Researcher: A phenylalanine on a loop marks this site on an Imm8 family immunity protein from Gammaproteobacteria.

The target is: RYITRKVRLKPEVKSYDCIDYDPIDTYKFDDPDDVDFWINFTIGPVDFDGGDNFQVRVATFSNIGRNESPRHCILIDKFSFSQVISKVSEFLSKCEGRDWEEVSIKLSEFMCWEFQDYKPYREE

The starting nanobody, numbered sequentially, is: QVQLQESGGGLVQAGGSLRLSCAASGYTISDYILGWYRQAPGKEREFVAAINSGGRTVYADSVKGRFTISRDNAKNTVYLQMNSLKPEDTAVYYCAAFEELMVILDYWGQGTQVTVSS

This is the structural model for those sequences.
């Protein structure tokens, strides 16, 4: 018998917040057809406390031209927090890994991880 | 595996018109957001126009009323009709495709030069 079982870490949303629209889950937008903002998601392993911060841009199609590319964006016709959280959760279900570093790399393919692009103060 | 190829660029006098085409291969465009961007020398790439799968369009303010984006899903092609061209429209024009909803990947053509002489 060999040990083949490794703990597969599965990410889940622990909490969320939005500096600009608080609380984001119940905020009443004047024009939900015209939004463009960032939501922070605290994402960590199932069955563990805490997590890292990951940010996602949410924009309506009317705002597609605000950046050089809509990459890393949830582009929707009309803002709906339930649609956003549903799509984030769906994405997370595909991001399990052997350790948190592997999971975080997968999450970072779409989201902006708070530790992404960290460089020690050194040359190179 | 998505490949985008622009055509229709060239030299044109101010006030003239051009029609750019972008043919897609390796996928069908029906479920994608399609867009045109442009980049003038020494400037950052900027948005020109986009059209979603439902046919809704968005234009940069600088081109509204002069440019029209359209799509032909049967021909797997997106178009940019450019009228009343100005020297300021001189740029390399890029065709782009984006996944709907969660834009994880973006796809870009190689670009076609448009030069508007005064």

How do they meet?

Modeller: Binder Ile33 and CDR2 surround that residue, target Phe61. CDR3 pairs backbones with target His72, Cys73 and Leu75 and reaches target Phe91 and Phe110. All structures and outcomes here are computed, with each verdict resting on a predicted interface score rather than an experiment.

Researcher: What does the first step, Met102Asn + Val103Thr, do?

Modeller: Predicted affinity is lower, so the starting design stays. Asn102 gives up methionine's contacts with target Phe91 and Phe110, while Thr103 trades backbone pairing for side-chain hydrogen bonds. Polar groups probably suit this greasy patch poorly.

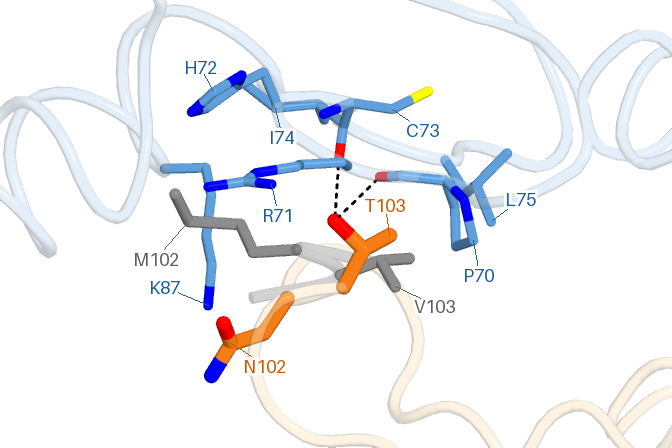
Met102Asn + Val103Thr near target Pro70, Cys73 and Lys87, with old side chains gray, new ones orange and target residues blue. Throughout, dashed lines are the polar contacts of just the one model drawn; some don't hold up in repeat predictions, and the text doesn't count them.

Researcher: And Ile104Leu + Leu105Phe?

Modeller: A predicted gain, and both changes carry forward. Leu104 keeps the backbone hydrogen bond to target Arg71 and contact with target Phe110, but leaves Phe91. Binder position 105 only grazes that arginine either way. The contacts don't explain the improvement.

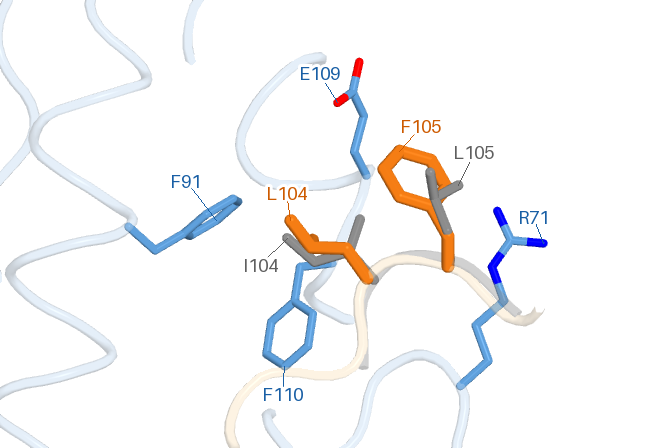
Ile104Leu + Leu105Phe near target Arg71, Phe91 and Phe110.

Researcher: What about Leu101Phe + Asp106Arg?

Modeller: It is inferior by the score to the best design so far. Phe101 touches more of the target, but Arg106 loses aspartate's hydrogen bond to target Ser69 and salt bridge to target Arg71. Reversing that charge plausibly outweighs the added packing.

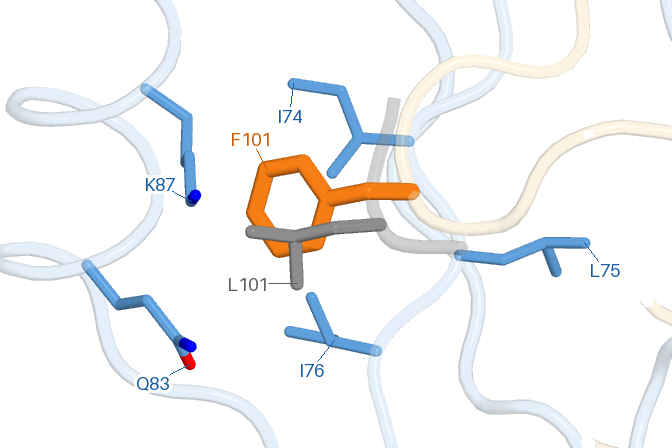
Leu101Phe beside target Ile74, Ile76 and Gln83.

Researcher: How does Ile33Phe + Asp106Thr fare?

Modeller: It brings a large predicted loss. In CDR1, Phe33 adds contact with target Ile64, but Thr106 cannot form the salt bridge to target Arg71, and binder Leu104 loses its hydrogen bond there too. That arginine looks like an important anchor.

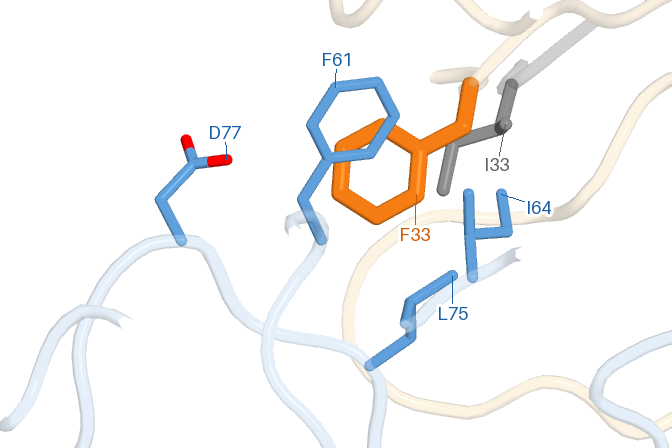
Ile33Phe beside target Phe61, Ile64 and Leu75.

Researcher: And Arg56Phe + Val103Ala?

Modeller: Predicted affinity is much lower. In CDR2, Phe56 still meets target Phe61 but forfeits a salt bridge to target Asp77. The smaller Ala103 loses target Leu75 and the backbone pairing with His72 and Cys73. Either change could be responsible.

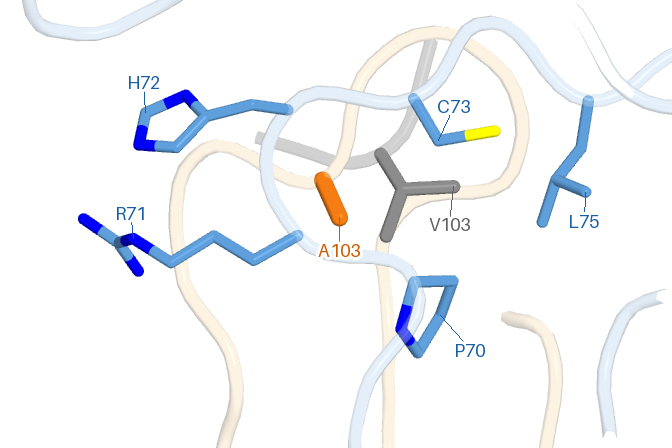
Val103Ala near target His72, Cys73 and Leu75.

Researcher: What comes of Thr57Leu + Val103Trp?

Modeller: It is predicted to diminish binding sharply. Binder position 57 remains peripheral. Trp103 reaches target Phe91 and Phe110, but backbone pairing disappears at binder positions 103 and 101. The bulky ring probably prevents the chains from lying together.

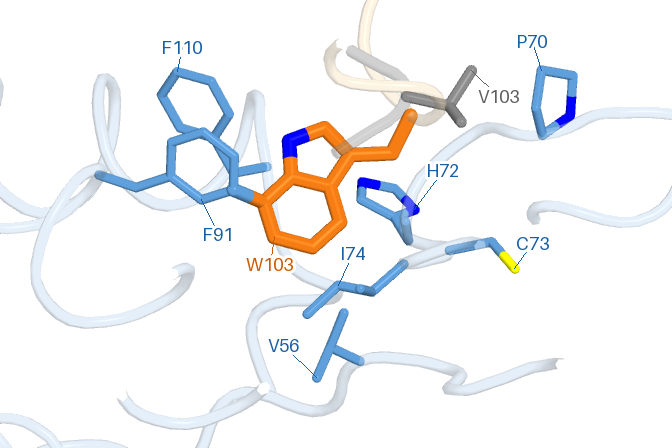
Val103Trp among target Cys73, Phe91 and Phe110.

Researcher: And Ile51Thr + Phe98Leu?

Modeller: That is far inferior by the score. Binder position 51 hardly meets the target with either residue. Leu98 keeps target Pro70 but loses Ile64, and packing around target Arg71 thins. The phenylalanine may help brace CDR3, though this pair doesn't isolate it.

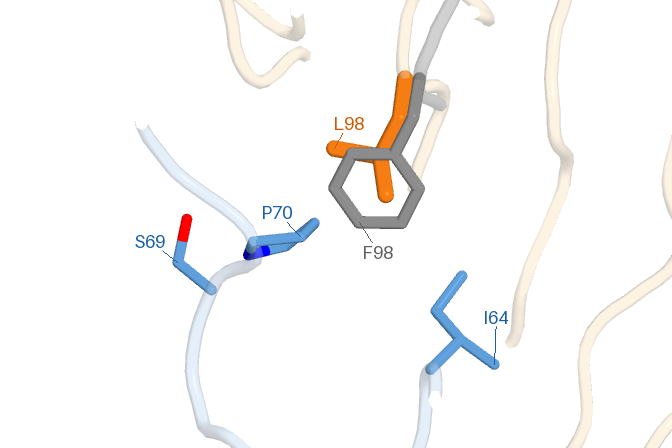
Phe98Leu near target Ile64 and Pro70.

Researcher: What about Leu101Ile + Leu104Phe?

Modeller: Predicted affinity is higher, making this the best design so far. Ile101 gives up target Ile76 but retains the backbone bond to Leu75. Phe104 spans target Phe91 and Phe110, and binder Met102 gains target Ile74. Aromatic packing may help, although neither change is assessed alone.

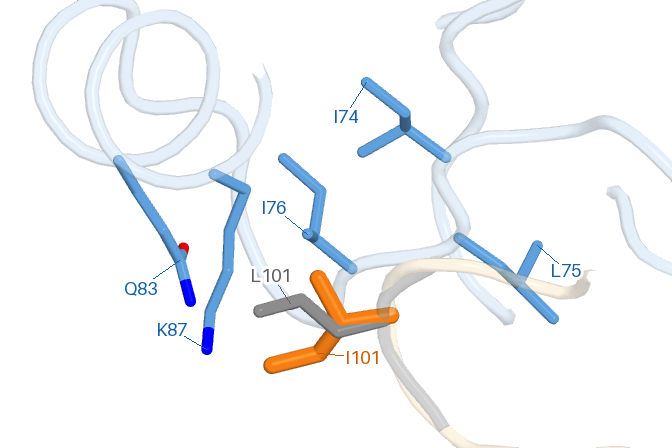
Leu101Ile beside target Leu75, Ile76 and Lys87.

Researcher: From there, what does Asn52Tyr + Ile101Leu do?

Modeller: It gives a predicted loss. Tyr52 lacks asparagine's hydrogen bond to target Asp77. The binder shifts, and Leu101 leaves its backbone partner, target Leu75, for the helix bearing Glu90 and Phe91. New framework contacts apparently don't compensate.

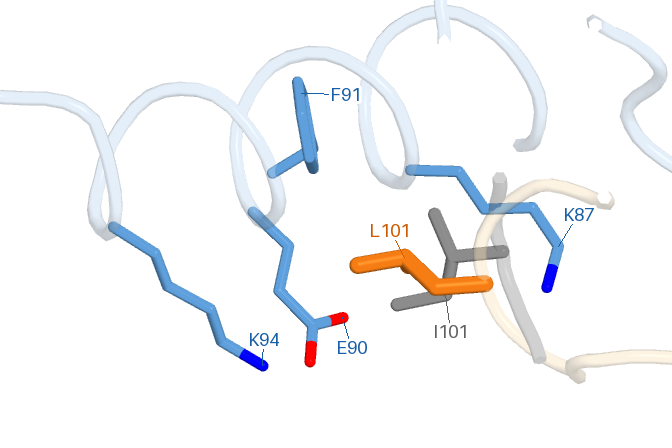
Ile101Leu near target Lys87, Glu90 and Phe91, with the old binder overlaid on the new pose.

Researcher: And Ile33Pro + Phe104Tyr?

Modeller: This is predicted to be very damaging. Pro33 loses target Leu75, while Tyr104 leaves target Arg71, Phe91 and Phe110 for Glu109 as the binder repositions. The added hydroxyl may favor a more polar neighbor, and proline may distort CDR1.

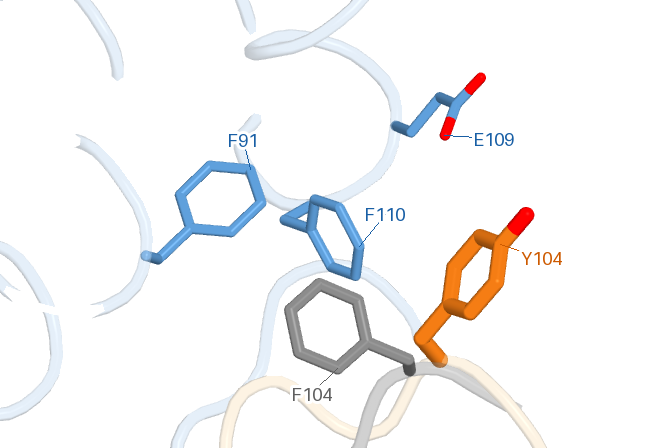
Phe104Tyr near target Phe91, Glu109 and Phe110.

Researcher: How about Ile101Leu + Asp106Ser?

Modeller: Predicted affinity is far lower. Leu101 keeps the backbone bond to target Leu75, but Ser106 merely brushes target Ser69 and Arg71. As with arginine and threonine at this position, the missing carboxylate is a likely cost.

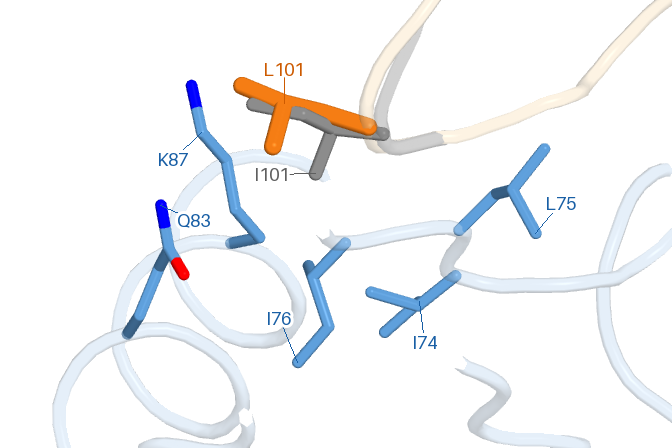
Ile101Leu beside target Leu75, Ile76 and Lys87.

Researcher: And Val58Leu + Ile101Arg?

Modeller: A large predicted loss. Leu58 and nearby binder Ala50 both lose target Ile64. Arg101 retains backbone pairing but no longer rests against target Lys87, perhaps because both are positively charged.

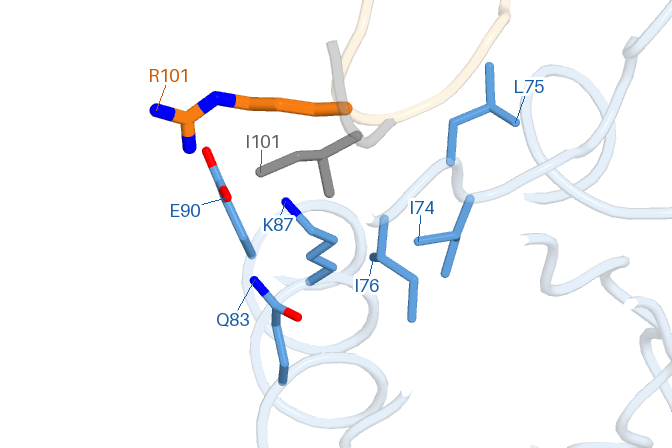
Ile101Arg near target Leu75, Lys87 and Glu90.

Researcher: What does Asn52Tyr + Phe104Asp give?

Modeller: It is predicted to diminish binding. Asp104 gains a salt bridge with target Arg71 but loses the backbone bond to it and the contact with target Phe91. Tyr52 again drops the bond to target Asp77, and the binder moves. The new charge pair seems insufficient compensation.

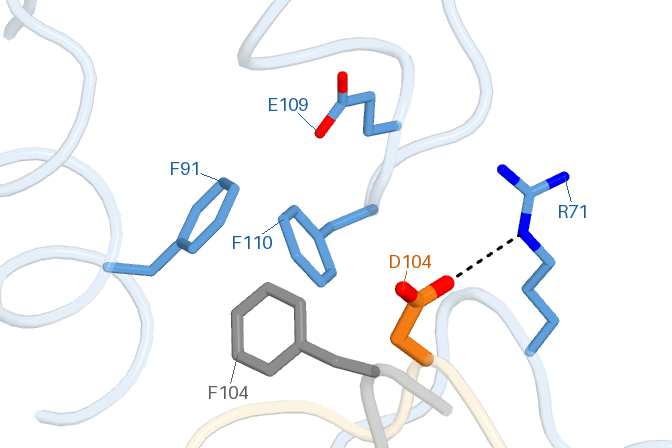
Phe104Asp near target Arg71, Phe91 and Phe110.

Researcher: And Ile101Leu + Phe104Pro?

Modeller: By the score, it is greatly inferior. Leu101 holds its backbone bond but leaves target Lys87. Pro104 scarcely reaches target Arg71 or Phe110, and binder Val103 loses its bond to target His72. Proline has neither an amide hydrogen nor an aromatic ring, which probably matters here.

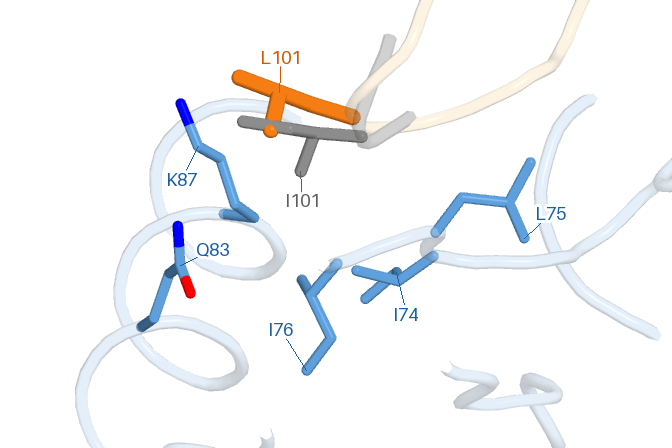
Ile101Leu near target Ile74, Leu75 and Lys87.

Researcher: What about Ile51Val + Val58Ile?

Modeller: The pair is predicted to be tolerated, with no clear difference, and isn't kept. Val51 stays at the margin, and Ile58 retains target Phe61 and Ser62 while losing Ile64. That particular contact appears dispensable.

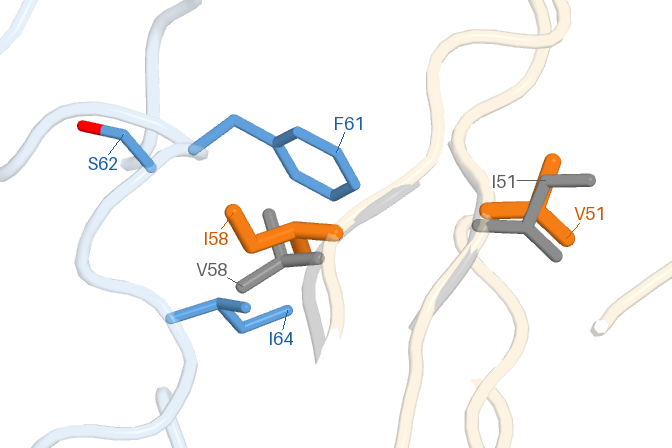
Ile51Val + Val58Ile near target Phe61, Ser62 and Ile64.

Researcher: And Ala50Tyr + Phe104Tyr?

Modeller: Predicted affinity is much lower. Tyr50 adds target Gly65, but binder Phe47 and Phe98 lose target Ile64, suggesting crowding. Tyr104 hydrogen-bonds to target Glu109 and again gives up Phe91.

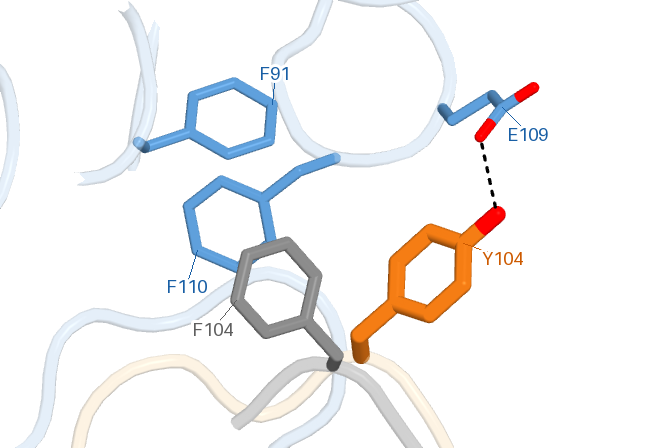
Phe104Tyr beside target Phe91, Glu109 and Phe110.

Researcher: How does Ile33Phe + Ile101Trp fare?

Modeller: It is predicted to be damaging. Phe33 meets the same residues as isoleucine. Trp101 spreads across target Ile74, Ile76, Gln83 and Val84, while binder Met102 loses target Lys87 and binder Glu100 approaches target Asp77. Repulsion between those acids may offset the extra packing.

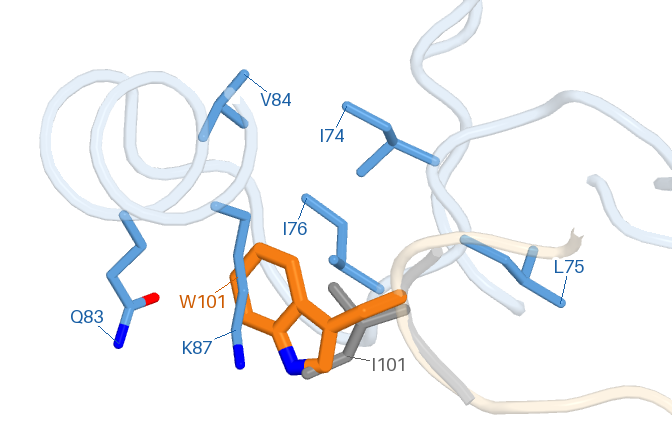
Ile101Trp among target Ile74, Ile76, Gln83 and Val84.

Researcher: Which design is best overall?

Modeller: The one from the eighth step, carrying Leu101Ile + Ile104Phe + Leu105Phe relative to the start. It is superior to the start by the score, and its interface is confidently predicted.

Its sequence is: QVQLQESGGGLVQAGGSLRLSCAASGYTISDYILGWYRQAPGKEREFVAAINSGGRTVYADSVKGRFTISRDNAKNTVYLQMNSLKPEDTAVYYCAAFEEIMVFFDYWGQGTQVTVSS

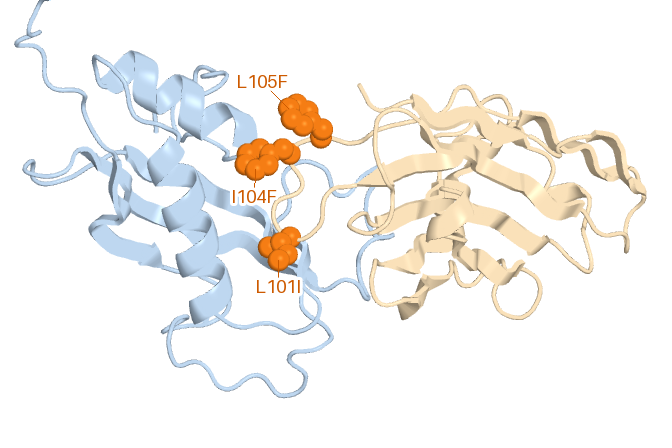
The final complex, with the target pale blue, the binder pale orange and side chains that differ from the start as orange spheres.

Researcher: So what does this target want from a binder?

Modeller: The changes came in pairs, so individual preferences are inferences. The predictions favor a CDR3 that pairs with the backbone of target His72, Cys73 and Leu75, using medium-sized hydrophobic residues such as Ile101 and Val103. They favor binder Met102 and Phe104 against target Phe91 and Phe110, and an acidic Asp106 facing target Ser69 and Arg71.

Around target Phe61 and Ile64, they favor keeping the binder's aliphatic Ile33, small Ala50, aromatic Phe47 and Phe98, and valine or isoleucine at 58, with Asn52 bonding to target Asp77.

In the binder, they disfavor removing the charge at 106, shrinking or greatly enlarging 103, placing arginine or large rings at 101, and putting polar groups at 102 to 104 or proline at 104. Extra contacts bring no predicted benefit in steps that sacrifice the backbone pairing or the salt bridge from Asp106.